Biochemist: How does a nanobody grip helices where greasy leucine and valine side chains lie among charged ones? That is the problem posed by the chaperone modulatory protein CbpM from Yersiniaceae.

The target sequence is: MMNKEITFTLVELCQRVDLSQDELIEIVELGVIVPLQPEQPSWEFDYPALSHLRRARRLRAELDLDWPGIAMALTLLDRVDDLQKENRQLRRQLERFLQTPEAR

The starting nanobody is: QVQLQESGGGLVQPGGSLRLSCAASGDISSFVLSGWYRQSPGKQRELVATIVSGVGAFHVYSVKGRFTISRENAKNAWYLQMNSLKPEDTGVYYCHAYSNSRGSSWGQGTQVTVSS

Folding the sequences together gives this model.
């Protein structure tokens, strides 16, 4: 059996997350999820795409934004998380540098 | 579970100003978004402005240049300064907070009425 990763069509994703086809097409066009071969007329998605779609739907309920707003929010929230991690890492490095005795 | 309380709403003539305040019941340092939404009569609630932690402020186009959002971490509060108010700004204004660990919190709303 040459069965690989499970994939989903657009229609199957709609059923899994209770979204309309028009909404899902908009979500893909906004770049919130990316099909495996975006240039193909028949889109297929993997499990990571389904997981990301569920996160986007949950966030829409929490932020009360339209899909363009959610696309921007996801990008910005991920950027904030990255910046916070980098800031903590840099602060630790600076603290170690300031506490390290310097060679004469 | 952080409770949010709005204040500063009221009746104002076109061209006037109001300042809304949102007071949080606890520490706000974890809020990634701290913002304001409004709901005009007959419309869905919409974002007005939000502060994105570590990035800056975002204002929707219809209020850009007239409204300014700010946040004071030491006071567990954020504000919306509304200048050059127009009748179309009339609505219920809600403060909103979001963190990755707790999700969203919403205030109960404060009425802003701009009447000619």
């Amino acid at each position: 059996m040459m069965n690989k990763e499970i994939t989903f069509t657009l229609v199957e994703l709609c059923q899994r997350v209770d979204l309309s086809q028009d909404e899902l097409i908009e979500i893909v066009e906004l770049g919130v999820i990316v099909p495996l071969q975006p240039e193909q007329p028949s889109w297929e998605f993997d499990y990571p795409a389904l997981s990301h779609l569920r996160r986007a739907r949950r966030l829409r309920a929490e932020l009360d934004l339209d899909w363009p707003g959610i696309a921007m929010a996801l990008t910005l929230l991920d950027r904030v998380d990255d910046l916070q991690k980098e800031n903590r890492q840099l602060r630790r490095q600076l603290e170690r540098f300031l506490q390290t005795p310097e060679a004469r | 579970q952080v409770q949010l309380q709005e204040s500063g709403g009221g009746l104002v003539q076109p061209g006037g100003s109001l300042r809304l305040s949102c007071a949080a019941s606890g520490d706000i340092s974890s809020f990634v978004l701290s913002g304001w939404y409004r709901q005009s009569p007959g419309k869905q609630r919409e974002l007005v402005a939000t502060i994105v932690s570590g990035v800056g402020a975002f204002h929707v186009y219809s209020v850009k240049g007239r409204f300014t959002i700010s946040r004071e971490n030491a006071k567990n509060a954020w504000y919306l300064q509304m200048n050059s108010l127009k009748p179309e700004d009339t609505g219920v204004y809600y403060c909103h907070a979001y963190s990755n660990s707790r999700g969203s919190s919403w205030g109960q709303g404060t009425q802003v009425t701009v009447s000619s």

Structural biologist: It has to cover the hydrocarbon without stranding polar groups. Every structure and outcome here is a computed prediction, untested by experiment. Numbering runs sequentially along each chain, with no antibody scheme.

Biochemist: Start with the binder substitution S53→Y in CDR2, where serine grazes target V80 and Q84.

Structural biologist: Computed binding goes down. The variant has no reliable pose, perhaps because the ring is too bulky here.

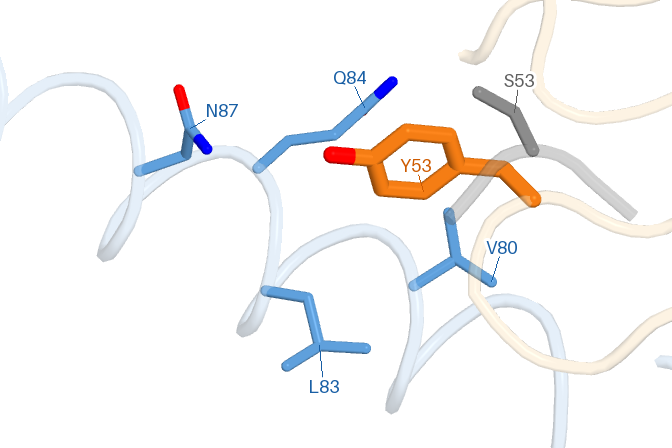
S53→Y near target V80, L83, Q84 and N87, with the old side chain gray, the new one orange and target residues blue. In every panel, a dashed line is a polar contact in that particular model; the text follows the consensus of the predictions, so the two can differ.

Biochemist: What about A57→S? That CDR2 alanine has no lasting target contact.

Structural biologist: It outperforms the start in silico and becomes the working design. Serine makes no lasting contact either, but binder F58 now rests against target L76, so the effect may be indirect.

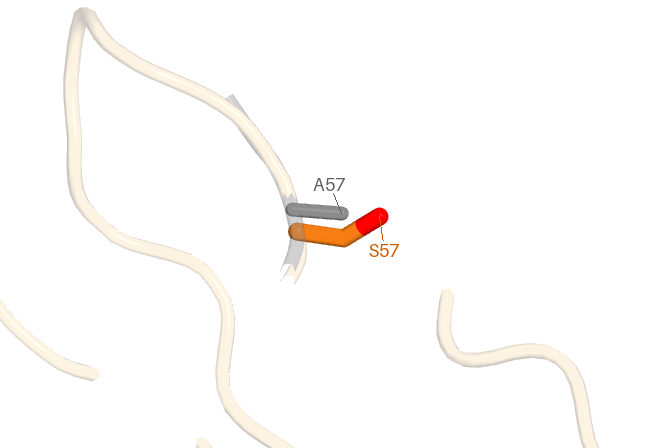
A57→S, with no target residue close enough to draw.

Biochemist: And V55→N, at a CDR2 valine that brushes target V80?

Structural biologist: The modelled interaction gets much weaker, with no dependable pose. A polar amide probably suits that greasy neighbor poorly.

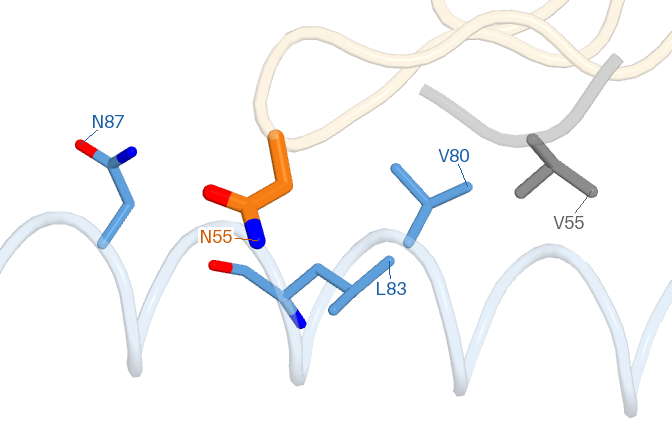
V55→N laid onto the earlier pose, near target V80, L83 and N87.

Biochemist: In CDR1, L33 lies against target L63 and L77. What does L33→V do?

Structural biologist: Computed binding drops sharply, and no convincing pose emerges. Valine is shorter and branches next to the backbone, so it may fit badly between those leucines.

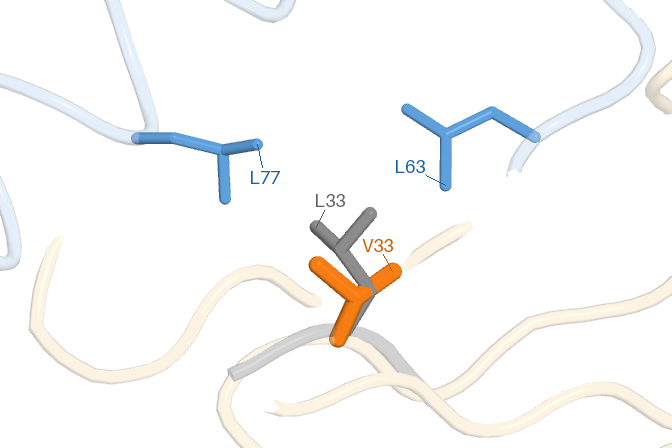
L33→V laid onto the earlier pose, beside target L63 and L77.

Biochemist: How does F58→V fare, replacing the CDR2 ring that meets target L76?

Structural biologist: It underperforms in silico, and its placement is uncertain. Valine likely cannot cover L76 as the ring does.

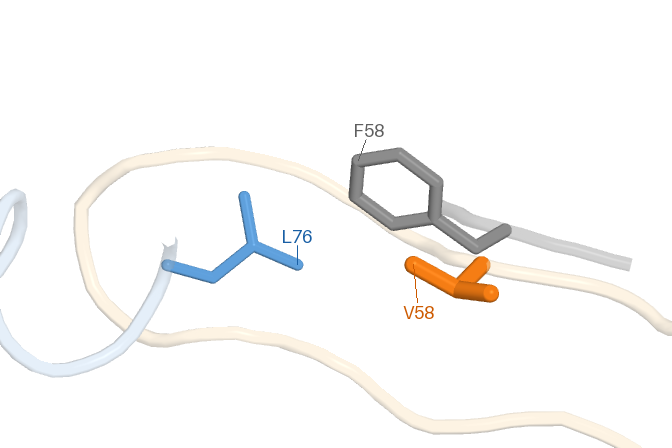
F58→V beside target L76.

Biochemist: Take S53→N, where the serine now just skims target V80.

Structural biologist: Computed binding falls steeply, without a trustworthy pose. Since tyrosine also loses, added size may be a problem at this position.

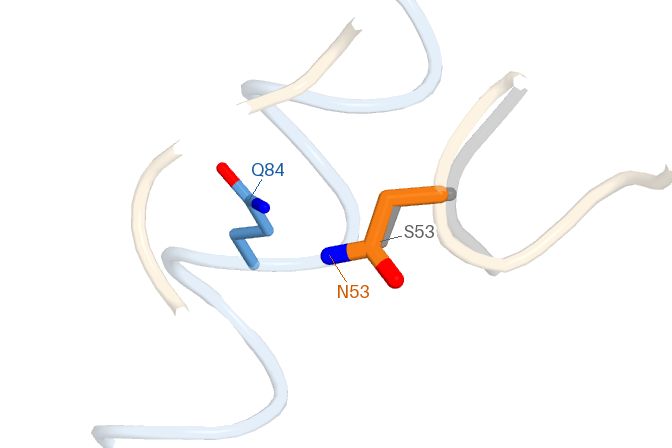
S53→N near target Q84.

Biochemist: In CDR3, S104 nestles against target E62, hydrogen bonding to both its backbone and side chain. What happens with S104→D?

Structural biologist: The modelled interaction becomes far weaker and has no settled pose. Aspartate presumably removes a hydrogen bond donor while setting one negative charge against another.

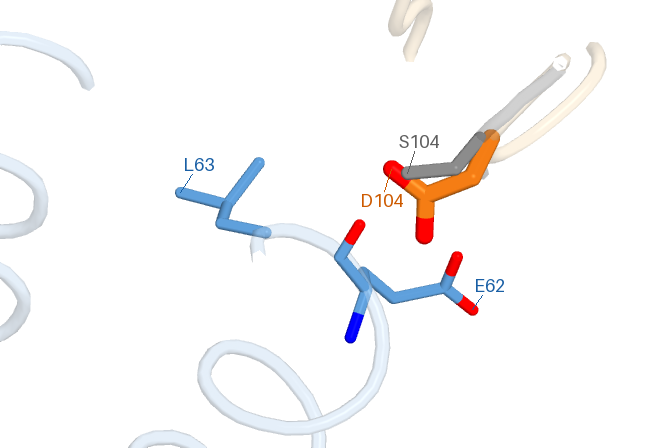
S104→D laid onto the earlier pose, beside target E62 and L63.

Biochemist: What of V32→Q in CDR1? The valine contacts target L77 and V80.

Structural biologist: Computed binding goes up greatly, and the working design adopts it. Glutamine keeps those contacts and hydrogen bonds to target D81, as binder N100 now does too. Its hydrocarbon stem seems to cover the greasy surface while its amide reaches the acid beyond.

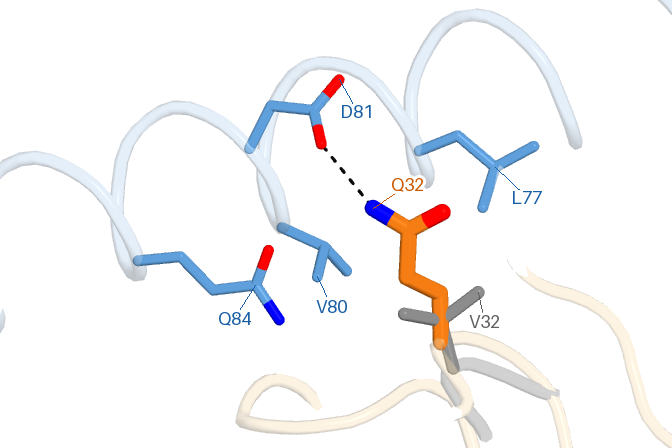
V32→Q among target L77, V80, D81 and Q84.

Biochemist: And S53→F, with serine still at the fringe of target V80?

Structural biologist: This trial underperforms in silico. The ring does settle against target V80 and Q84, so added contact alone is not enough. Accommodating its bulk may cost more than it returns.

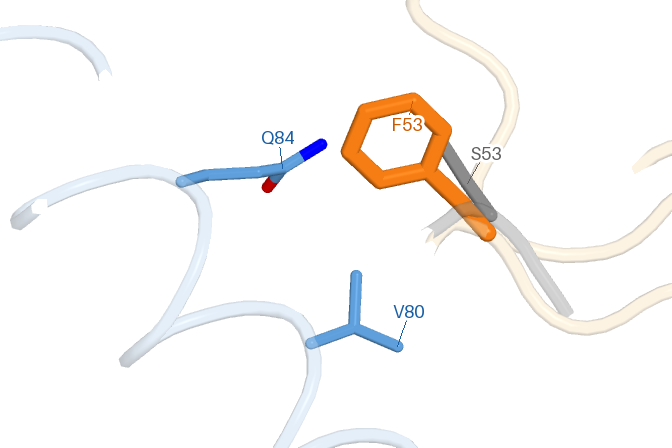
S53→F beside target V80 and Q84.

Biochemist: How about S53→A, at that same light contact?

Structural biologist: Computed binding is essentially unchanged, and serine stays. Alanine brushes target V80 too, suggesting that smallness matters more than the hydroxyl.

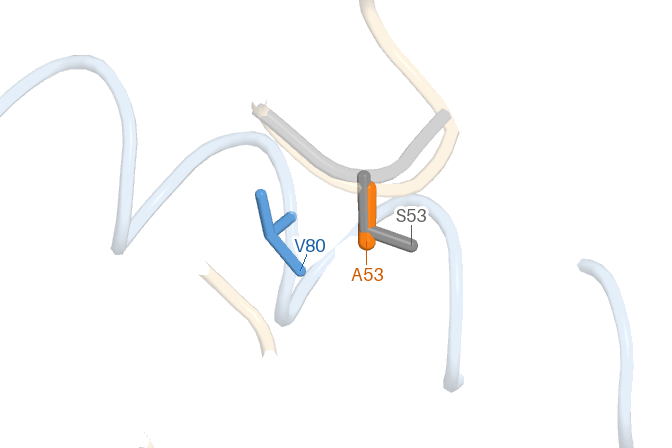
S53→A beside target V80.

Biochemist: G103 in CDR3 lightly touches target E62. What does G103→N give?

Structural biologist: A much weaker modelled interaction, with no reliable placement. The slight contact doesn't explain that, though the loop may need glycine's backbone freedom.

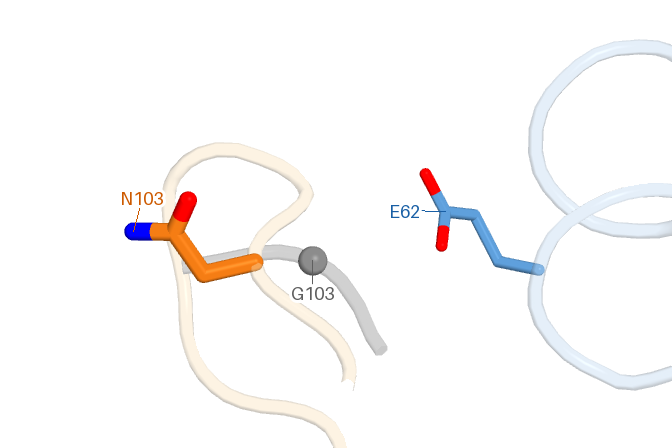
G103→N laid onto the earlier pose, near target E62.

Biochemist: Consider L33→I, at the leucine adjoining target L63 and L77.

Structural biologist: It underperforms by a wide margin in silico. Isoleucine still meets both leucines, but binder Y37 stops packing against target L63. Like valine, it branches beside the backbone, so shape seems to matter as well as greasiness.

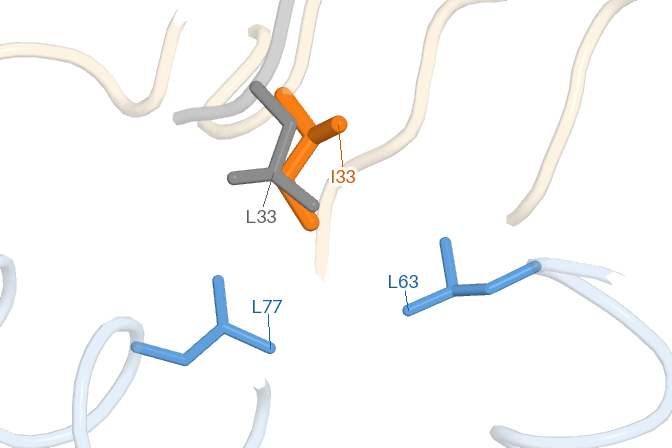
L33→I beside target L63 and L77.

Biochemist: What about V55→N in the present working design, where valine skims target L76, R79, V80 and L83?

Structural biologist: Again computed binding plunges, and the pose is unresolved. These largely nonpolar surroundings probably offer an amide little to replace the water it would shed.

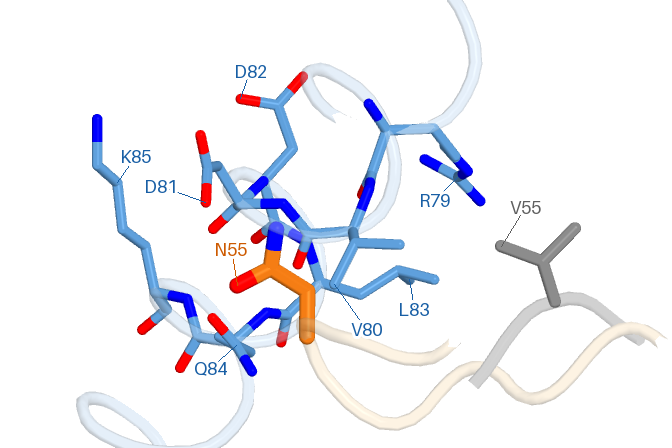
V55→N laid onto the earlier pose, near target R79, V80, L83 and Q84.

Biochemist: And V55→I, from the same loose contacts?

Structural biologist: The modelled interaction gets stronger, so isoleucine joins the working design. It sits firmly against target R79 and V80, its extra carbon apparently closing a gap.

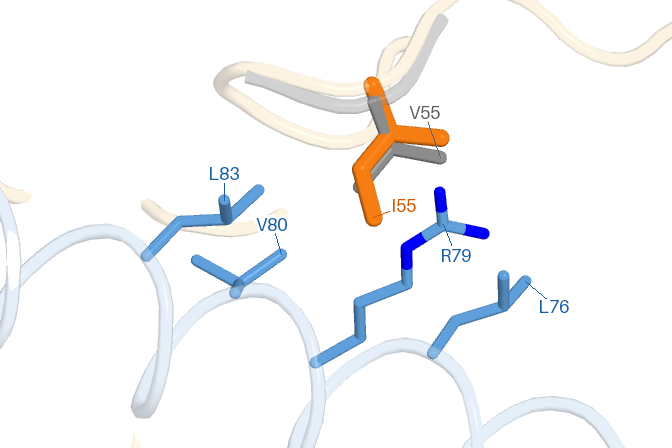
V55→I among target L76, R79, V80 and L83.

Biochemist: Next door, G54 grazes target L83. How does G54→L do?

Structural biologist: Computed binding holds about level, and glycine remains. Leucine leans on target L83 and Q84, but those contacts bring no evident benefit.

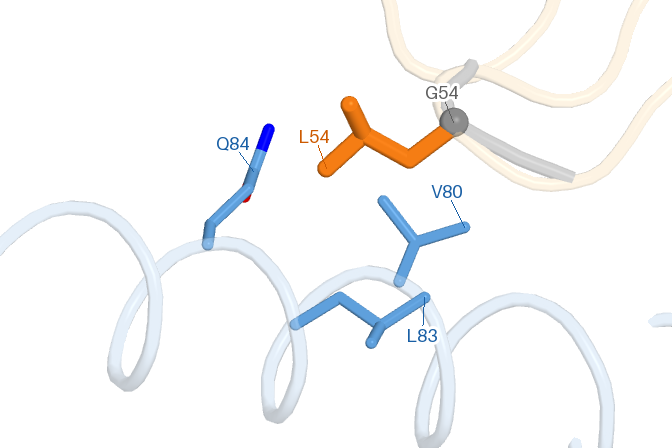
G54→L near target V80, L83 and Q84.

Biochemist: What happens with S57→A, reversing the earlier substitution? The serine still has no stable target contact.

Structural biologist: The two perform about equally in silico, and serine is kept. Alanine also lacks steady contact, so serine's earlier advantage may depend on the surrounding sequence.

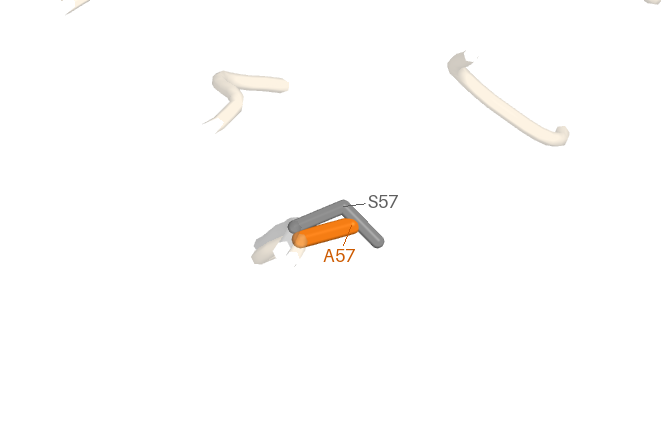
S57→A, with no target residue near enough to show.

Biochemist: Y98 in CDR3 spans target L59, E62, L63 and L77. What about Y98→V?

Structural biologist: The modelled interaction weakens drastically, leaving no credible pose. Valine is probably too small to bridge that patch.

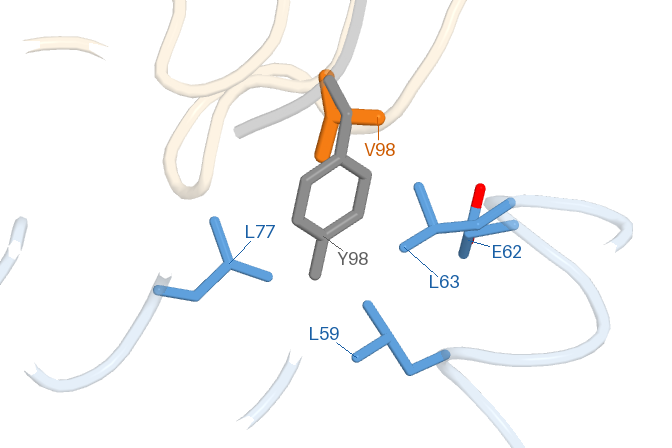
Y98→V laid onto the earlier pose, among target L59, E62, L63 and L77.

Biochemist: And Q32→V? Glutamine lies against target L77 and V80 and hydrogen bonds to D81.

Structural biologist: Computed binding goes down, so glutamine stays. Valine retains the greasy contacts, but the bonds to target D81 from binder positions 32 and 100 both vanish, supporting the idea that they underlie glutamine's advantage.

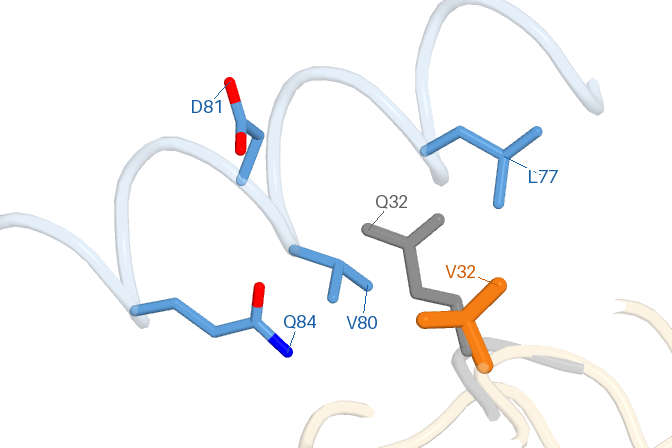
Q32→V among target L77, V80, D81 and Q84.

Biochemist: Which design comes out best overall?

Structural biologist: The one carrying A57→S, V32→Q and V55→I. It far outperforms the start in silico, with moderate confidence in its predicted interface.

Its sequence is: QVQLQESGGGLVQPGGSLRLSCAASGDISSFQLSGWYRQSPGKQRELVATIVSGIGSFHVYSVKGRFTISRENAKNAWYLQMNSLKPEDTGVYYCHAYSNSRGSSWGQGTQVTVSS

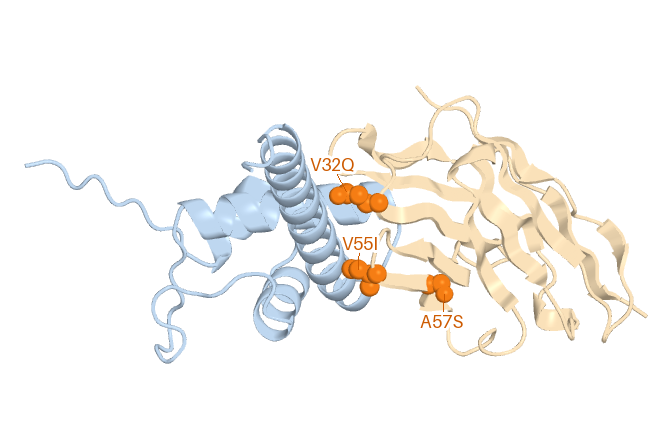
The final complex, with the target pale blue, the binder pale orange and side chains that differ from the start as orange spheres.

Biochemist: So what does this target want from a binder?

Structural biologist: The predictions favor well-fitted nonpolar side chains in the middle. Binder L33 and the broad ring of Y98 cover target L63 and L77, F58 and V52 meet target L76, and I55 meets target R79 and V80.

Around these they favor hydrogen bond donors facing the acids: binder Q32 and N100 for target D81, and binder S104 for target E62, whose backbone also bonds to binder H96. The framework takes part too, though no trial varies it. Binder Y37 bonds to the backbone of target L63, R45 and W106 engage target D64 through a salt bridge and packing respectively, and L47 meets target L65.

In the binder, the predictions favor keeping 53 small and 103 as glycine. They argue against branching next to the backbone at 33, shrinking the rings at 58 or 98, a polar amide at 55 and a negative charge at 104.